Researcher: The target is a PqqD family protein from the Terrabacteria group, possibly a single domain of it.

Target sequence: MKIKEGFLLRKMDGMGVVAPVGKASERFNGMATLNETGILLWETMQRETSRQGLIQALLAAYEVSEERAAQDVDAFLHKAREAGLVEE

Starting antibody Fv: VH: QVQLQESGPGLVKPSETLSVTCTVSGGSLLIRGYASGWIRQPPGKGLEWIGSIDHSRSTNYNPSLKSRVTISVDTSKNQFSLKLSSVTAADTAVYYCARARHLKNIDDPNRSRLYFQHWGQGTLVTVSS VL: DIQMTQSPSTLSASVGDSVTITCRASQSISDYLAWYQQKPGKAPKLLIYRASNLASGVPSRFSGSGSGTEFTLTISSLQPDDFATYYCQQSWDSPVTFGQGTKLEIK

Backbone model:
Amino acid sequence: MKIKEGFLLRKMDGMGVVAPVGKASERFNGMATLNETGILLWETMQRETSRQGLIQALLAAYEVSEERAAQDVDAFLHKAREAGLVEE
Amino acid sequence: QVQLQESGPGLVKPSETLSVTCTVSGGSLLIRGYASGWIRQPPGKGLEWIGSIDHSRSTNYNPSLKSRVTISVDTSKNQFSLKLSSVTAADTAVYYCARARHLKNIDDPNRSRLYFQHWGQGTLVTVSS
Amino acid sequence: DIQMTQSPSTLSASVGDSVTITCRASQSISDYLAWYQQKPGKAPKLLIYRASNLASGVPSRFSGSGSGTEFTLTISSLQPDDFATYYCQQSWDSPVTFGQGTKLEIK
Repeated sequence: MKIKEGFLLRKMDGMGVVAPVGKASERFNGMATLNETGILLWETMQRETSRQGLIQALLAAYEVSEERAAQDVDAFLHKAREAGLVEE
Repeated sequence: QVQLQESGPGLVKPSETLSVTCTVSGGSLLIRGYASGWIRQPPGKGLEWIGSIDHSRSTNYNPSLKSRVTISVDTSKNQFSLKLSSVTAADTAVYYCARARHLKNIDDPNRSRLYFQHWGQGTLVTVSS
Repeated sequence: DIQMTQSPSTLSASVGDSVTITCRASQSISDYLAWYQQKPGKAPKLLIYRASNLASGVPSRFSGSGSGTEFTLTISSLQPDDFATYYCQQSWDSPVTFGQGTKLEIK
């Protein structure tokens, strides 16, 4: 799975703002915001990856339990899928 | 395996700029979860952290060195460099580059753990007229 | 700045002894503490991270303990290779600071 093409991430003051560009702007109105862990997961999903790959990405950058990392990944994926941003 | 090697002039005149370059091999320079750091040791004395640069090029400097320090990266050469301006005899030391594990606290990202897993062999820089 | 104070400054011991080196922080640093070994003319080598975790390849005769303000490095059954200078280092707050070092000498 990965993020669909046509979205640009801009980082501001510890936050990420994601907006559609090009043809994606025809399907999506508005922007989304990401906290620091969301930015990491978004960037990791720019290439094909798995749920476990996302968990490992959080474990590599943060002092966090695997259980907490999995919860954060699942919450991120749920929101991204609801927004139609994920290519399975 | 990651290896680090310092290079630069071993002699610098007072009031000039000290410059040391670290070449990294066996791995990429800018990796999430790691930082590149500089530590110095005056002859016969202890270790002093100079500063570090993380994967996003955010720098963190020892306030005791104030605005005299610049750490920069050159990804095309897989190198990072230290510049220390306006040097005096007190800046005579062995200069080490090091690669640190850098783990942020997920609940307080301004708090992070930093420990230096890989060190260069060090280079002596003498400040003398 | 968080001051890291090591004791003793110099420690004499024999092969086979067990020794303990202490490191005290001027304020609580939780477990944000590492230990390094340095031999003359060489770079420091990471021994312990997170106060008690052995770094890869470090012999099990090395152990670390403590949290808050007081930390110990214990070396059981000293080997000739263990005679070196030892440093603690905190990263709880910037700047990163090291202790002044403890020199472990052969008796």

Modeller: All the structures and binding effects here are computed predictions rather than measurements.

Researcher: Numbering each chain sequentially, what does heavy-chain G33L+R113P do? G33 grazes target A60 and A61, while R113 packs against target E63 and forms a salt bridge with it.

Modeller: The mutant ranks far lower than the starting design, and no reliable binding pose emerges. Leucine may crowd a space suited to glycine, and proline removes a charge and constrains the loop. Either could be responsible.

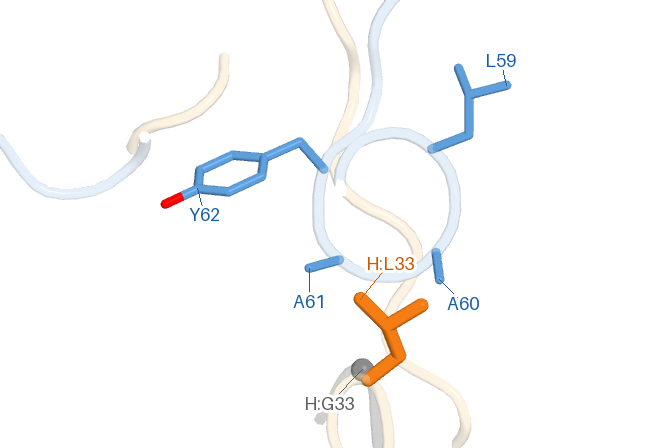
Heavy-chain G33L is overlaid on the earlier pose near target A60 and A61, with the old side chain gray, the new one orange and target residues blue. The close-ups each come from a single predicted structure, whose polar contacts are dashed; the description keeps to bonds found in a majority of the models.

Researcher: And light-chain Y32F? The tyrosine only brushes target E63.

Modeller: Computed binding goes down. Phenylalanine does pack against E63, so the contacts don't explain the drop. Perhaps the hydroxyl suits these polar surroundings.

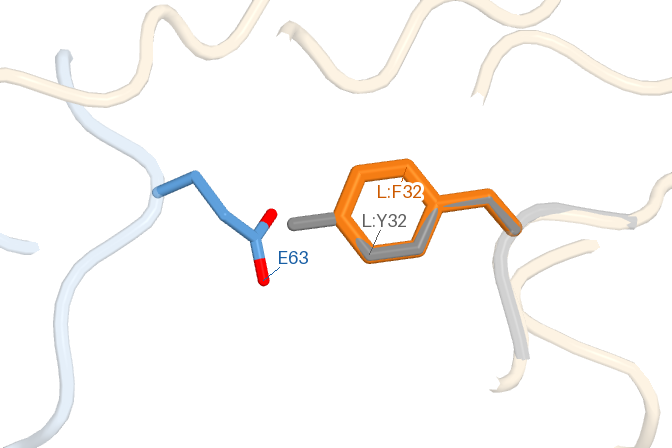
Light-chain Y32F is shown beside target E63, with the old binder overlaid on the new pose.

Researcher: Heavy-chain P109, in CDR-H3, rests against target E36. How does P109R fare?

Modeller: It ranks much worse, with no dependable pose. Arginine could in principle pair with the glutamate, but proline's rigidity may matter more by holding the loop in shape.

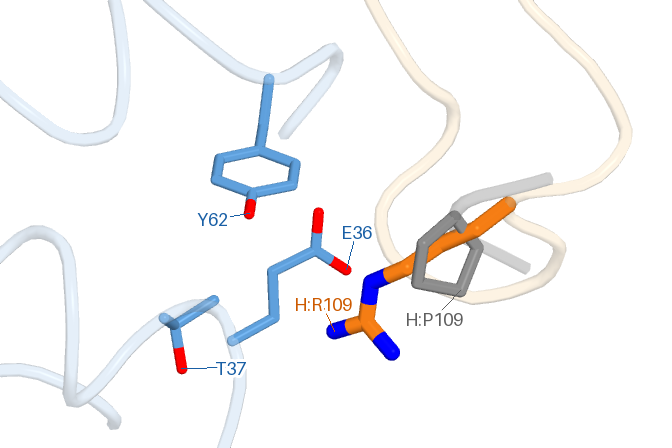
Heavy-chain P109R is shown with target E36, T37 and Y62.

Researcher: Light-chain R50, in CDR-L2, also forms a salt bridge with target E63. What about R50Q?

Modeller: The ranking is about level, so the incumbent stays. Glutamine hydrogen-bonds to E63, which suggests this position can do without a charge.

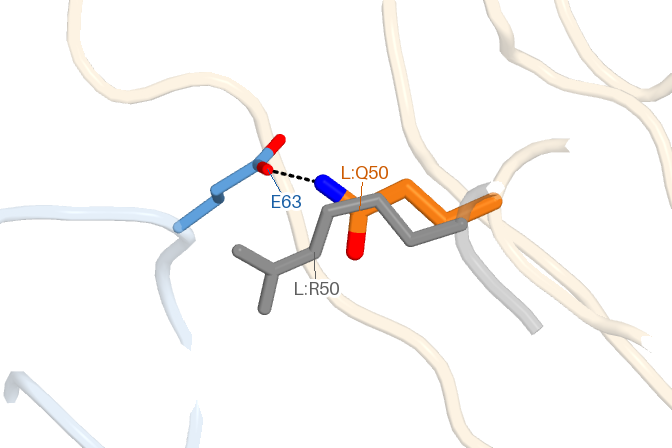
Light-chain R50Q is shown beside target E63.

Researcher: What happens with heavy-chain I106N? The isoleucine lies against target T37, Y62 and V64.

Modeller: This is expected to be a far weaker binder, and its placement is uncertain. A small polar amide is probably a poor substitute on that largely hydrophobic patch.

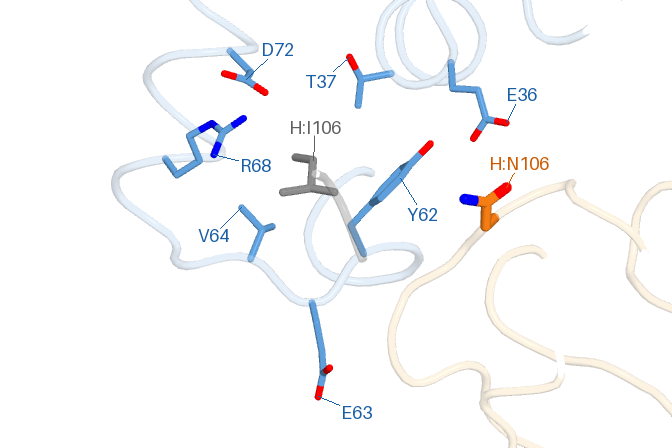
Heavy-chain I106N is overlaid on the earlier pose near target T37, Y62 and V64.

Researcher: Consider heavy-chain K104D+R113Y. K104 forms a salt bridge with target E36, packs against Y62, and makes backbone-to-backbone hydrogen bonds with A61 and E63. R113 pairs with target E63.

Modeller: Computed binding falls sharply, leaving no trustworthy pose. Both positive charges go, and aspartate could repel E36, but the two effects can't be separated.

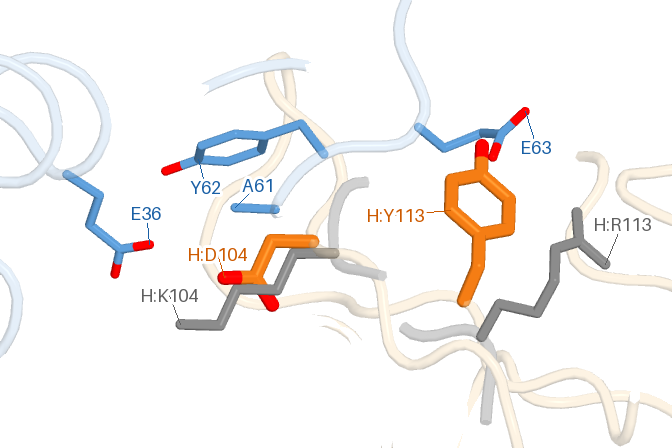
Heavy-chain K104D+R113Y is shown with target E36, A61, Y62 and E63.

Researcher: And heavy-chain R32Y+R113G? R32, in CDR-H1, leans on target L40 and A61, and R113 has its bridge to E63.

Modeller: The pair ranks far below the incumbent and finds no convincing pose. Tyrosine's ring may fit badly, or glycine may cost the bridge and loosen the loop.

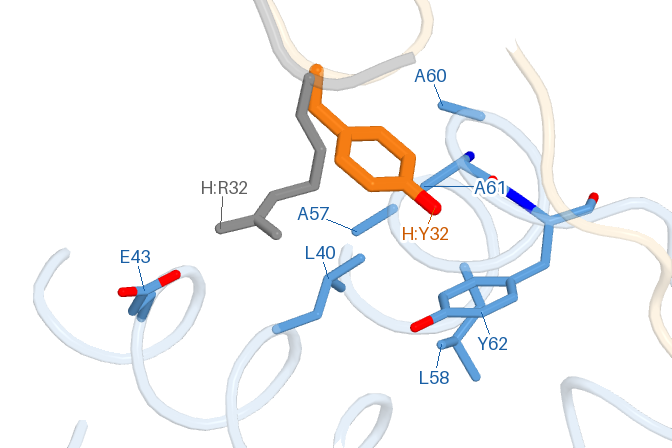
Heavy-chain R32Y is overlaid on the earlier pose near target L40, A60 and A61.

Researcher: How does heavy-chain R113K affect that pairing with target E63?

Modeller: Computed binding is essentially unchanged, and the incumbent stands. Lysine keeps both the packing and the salt bridge, so either positive side chain seems to serve. Elsewhere, light-chain D31 comes near the like-charged E63, and heavy-chain L103 loses contact with target A61.

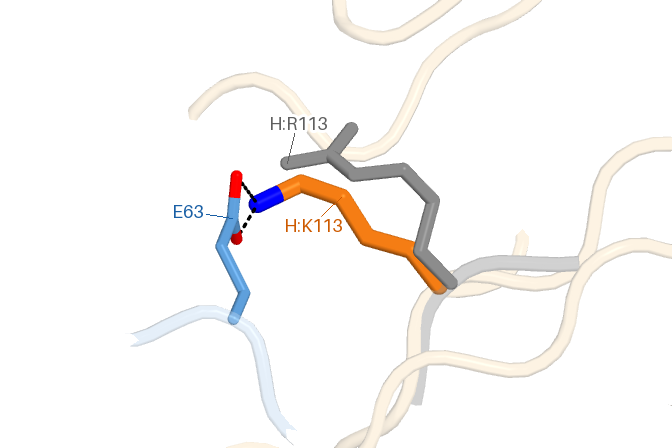
Heavy-chain R113K is shown beside target E63.

Researcher: What about heavy-chain K104L, at the lysine that bridges to target E36 and lies along A61, Y62 and E63?

Modeller: It ranks far lower, without a credible pose. Leucine could still offer backbone hydrogen bonds but cannot pair with E36, so the lysine's charge probably matters.

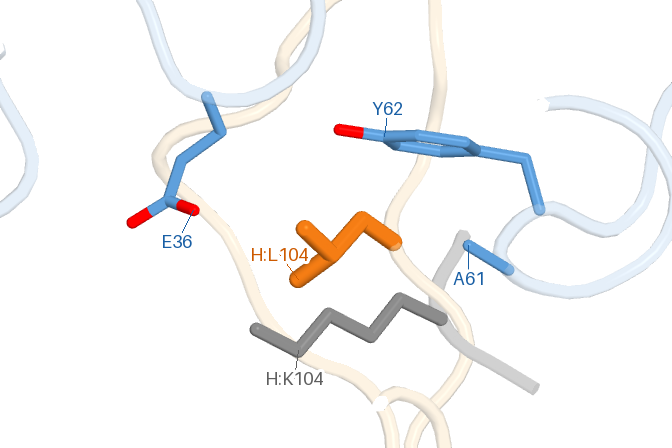
Heavy-chain K104L is shown with target E36, A61 and Y62.

Researcher: Take heavy-chain N105V + light-chain Y32N. N105 just skims target Y62, as Y32 does target E63.

Modeller: A much weaker binder is expected. Valine still skims Y62, while the new asparagine has no lasting target contact. Such small contact changes hardly explain the fall, though either original residue might support the loops.

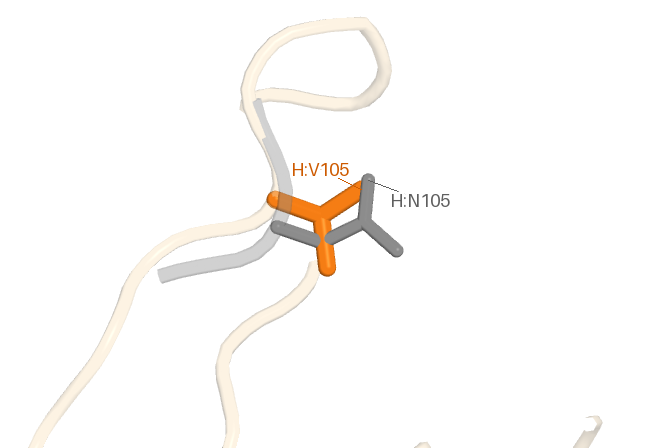
Heavy-chain N105V is shown, with no target residue close enough to be drawn.

Researcher: And heavy-chain R101W+L103V? R101 hydrogen-bonds to the backbone of target A60, and L103 packs against target A61, Y62 and E63.

Modeller: This mutant ranks far worse. Tryptophan makes no consistent contact, and the shorter valine keeps A61 and Y62 but misses E63. The lost hydrogen bond, the reduced packing or both may be the cause.

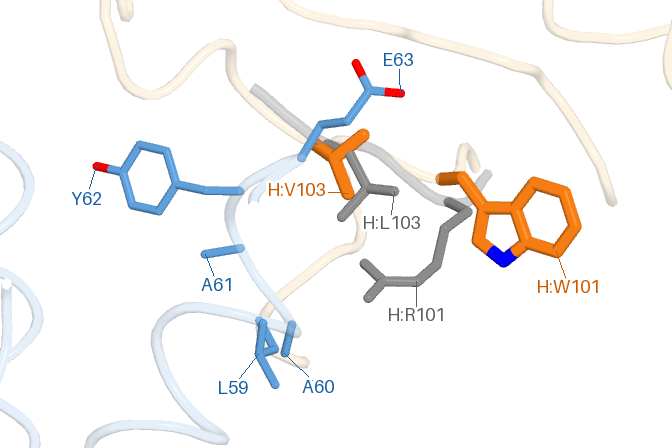
Heavy-chain R101W+L103V is shown with target A60, A61, Y62 and E63.

Researcher: What comes of heavy-chain R32V + light-chain R50N? R32 sits against target L40 and A61, and R50 bridges to target E63.

Modeller: It ranks higher and becomes the incumbent, with both mutations carried forward. Valine keeps the packing on L40 and A61, while asparagine has no persistent target contact. A compact hydrophobic side chain may suit that nonpolar spot, and the R50 bridge again looks dispensable, but neither mutation can be credited alone.

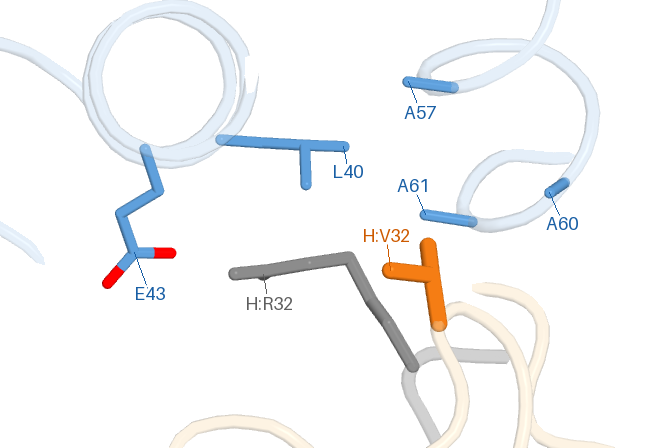
Heavy-chain R32V is shown with target L40, A57, A60 and A61.

Researcher: On that background, heavy-chain I106 touches target T37, Y62, V64 and R68. What does I106Y do?

Modeller: Computed binding goes up, making this the new incumbent. Tyrosine retains those contacts and also reaches target D72, packing against it and forming a hydrogen bond. The ring probably covers the hydrophobic patch while the hydroxyl meets its polar edge. Heavy-chain R113 stops packing against target E63 but keeps the salt bridge.

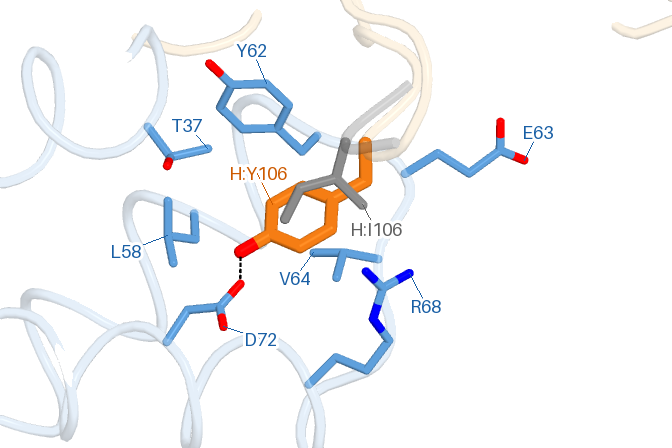
Heavy-chain I106Y is shown with target T37, Y62, V64, R68 and D72.

Researcher: And heavy-chain Y106T, replacing the tyrosine that spans that patch to target D72?

Modeller: Threonine ranks much lower, so tyrosine stays. Only the packing on target Y62 and V64 survives. Together with the asparagine result, this suggests the site needs nonpolar bulk, and that a hydroxyl on a short side chain is not enough.

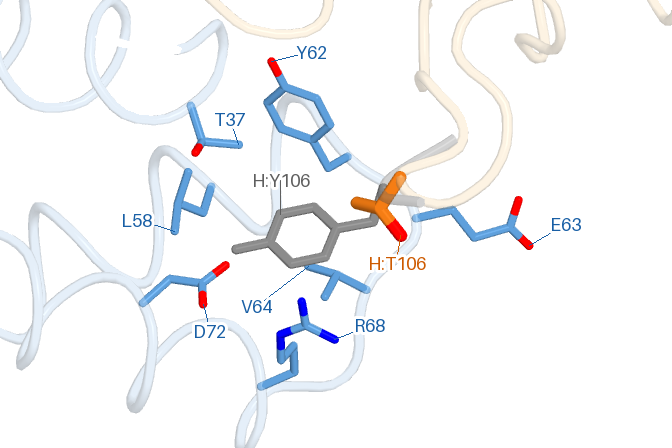
Heavy-chain Y106T is shown with target T37, Y62, V64, R68 and D72.

Researcher: Heavy-chain D107 forms a salt bridge with target R68. How does D107N compare?

Modeller: It ranks about the same, and the incumbent keeps its aspartate. Asparagine only grazes R68, while heavy-chain P109 regains contact with target E36. The bridge may contribute little, or the regained packing may offset its loss.

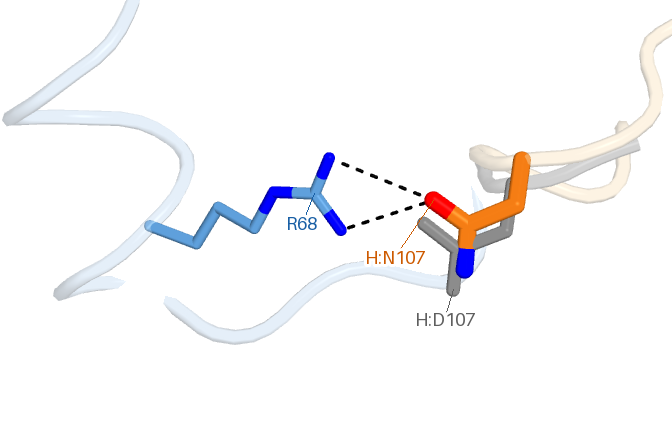
Heavy-chain D107N is shown beside target R68.

Researcher: Which design comes out best overall?

Modeller: The one carrying heavy-chain R32V+I106Y and light-chain R50N. It ranks far higher than the start, and its interface is predicted with confidence.

Final sequence: VH: QVQLQESGPGLVKPSETLSVTCTVSGGSLLIVGYASGWIRQPPGKGLEWIGSIDHSRSTNYNPSLKSRVTISVDTSKNQFSLKLSSVTAADTAVYYCARARHLKNYDDPNRSRLYFQHWGQGTLVTVSS VL: DIQMTQSPSTLSASVGDSVTITCRASQSISDYLAWYQQKPGKAPKLLIYNASNLASGVPSRFSGSGSGTEFTLTISSLQPDDFATYYCQQSWDSPVTFGQGTKLEIK

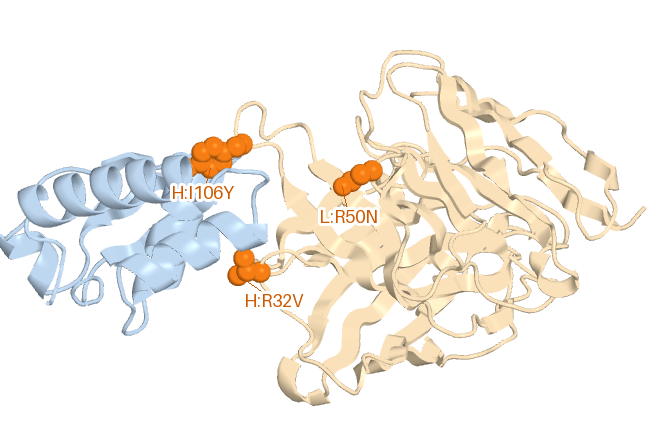
The whole final complex is shown with the target pale blue, the binder pale orange and the side chains that differ from the start as orange spheres.

Researcher: So what does this target want from a binder?

Modeller: The predictions favor a CDR-H3 lying along the target's A60 to V64 stretch. The clearest preferences are heavy-chain K104, with its backbone hydrogen bonds and positive charge toward target E36, and heavy-chain Y106, whose ring covers target T37, Y62 and V64 and whose hydroxyl can reach D72.

Arginine or lysine serves at heavy-chain 113, facing target E63, and valine is accommodated at heavy-chain 32, against target L40 and A61. Heavy-chain R101 and L103 look worth keeping, as does G33, although each is changed only alongside another residue. The charges at light-chain 50 and heavy-chain 107 appear optional.

The predictions argue against small polar residues at heavy-chain 106, losing the positive charge at heavy-chain 104, arginine in place of heavy-chain P109, and removing the hydroxyl of light-chain Y32.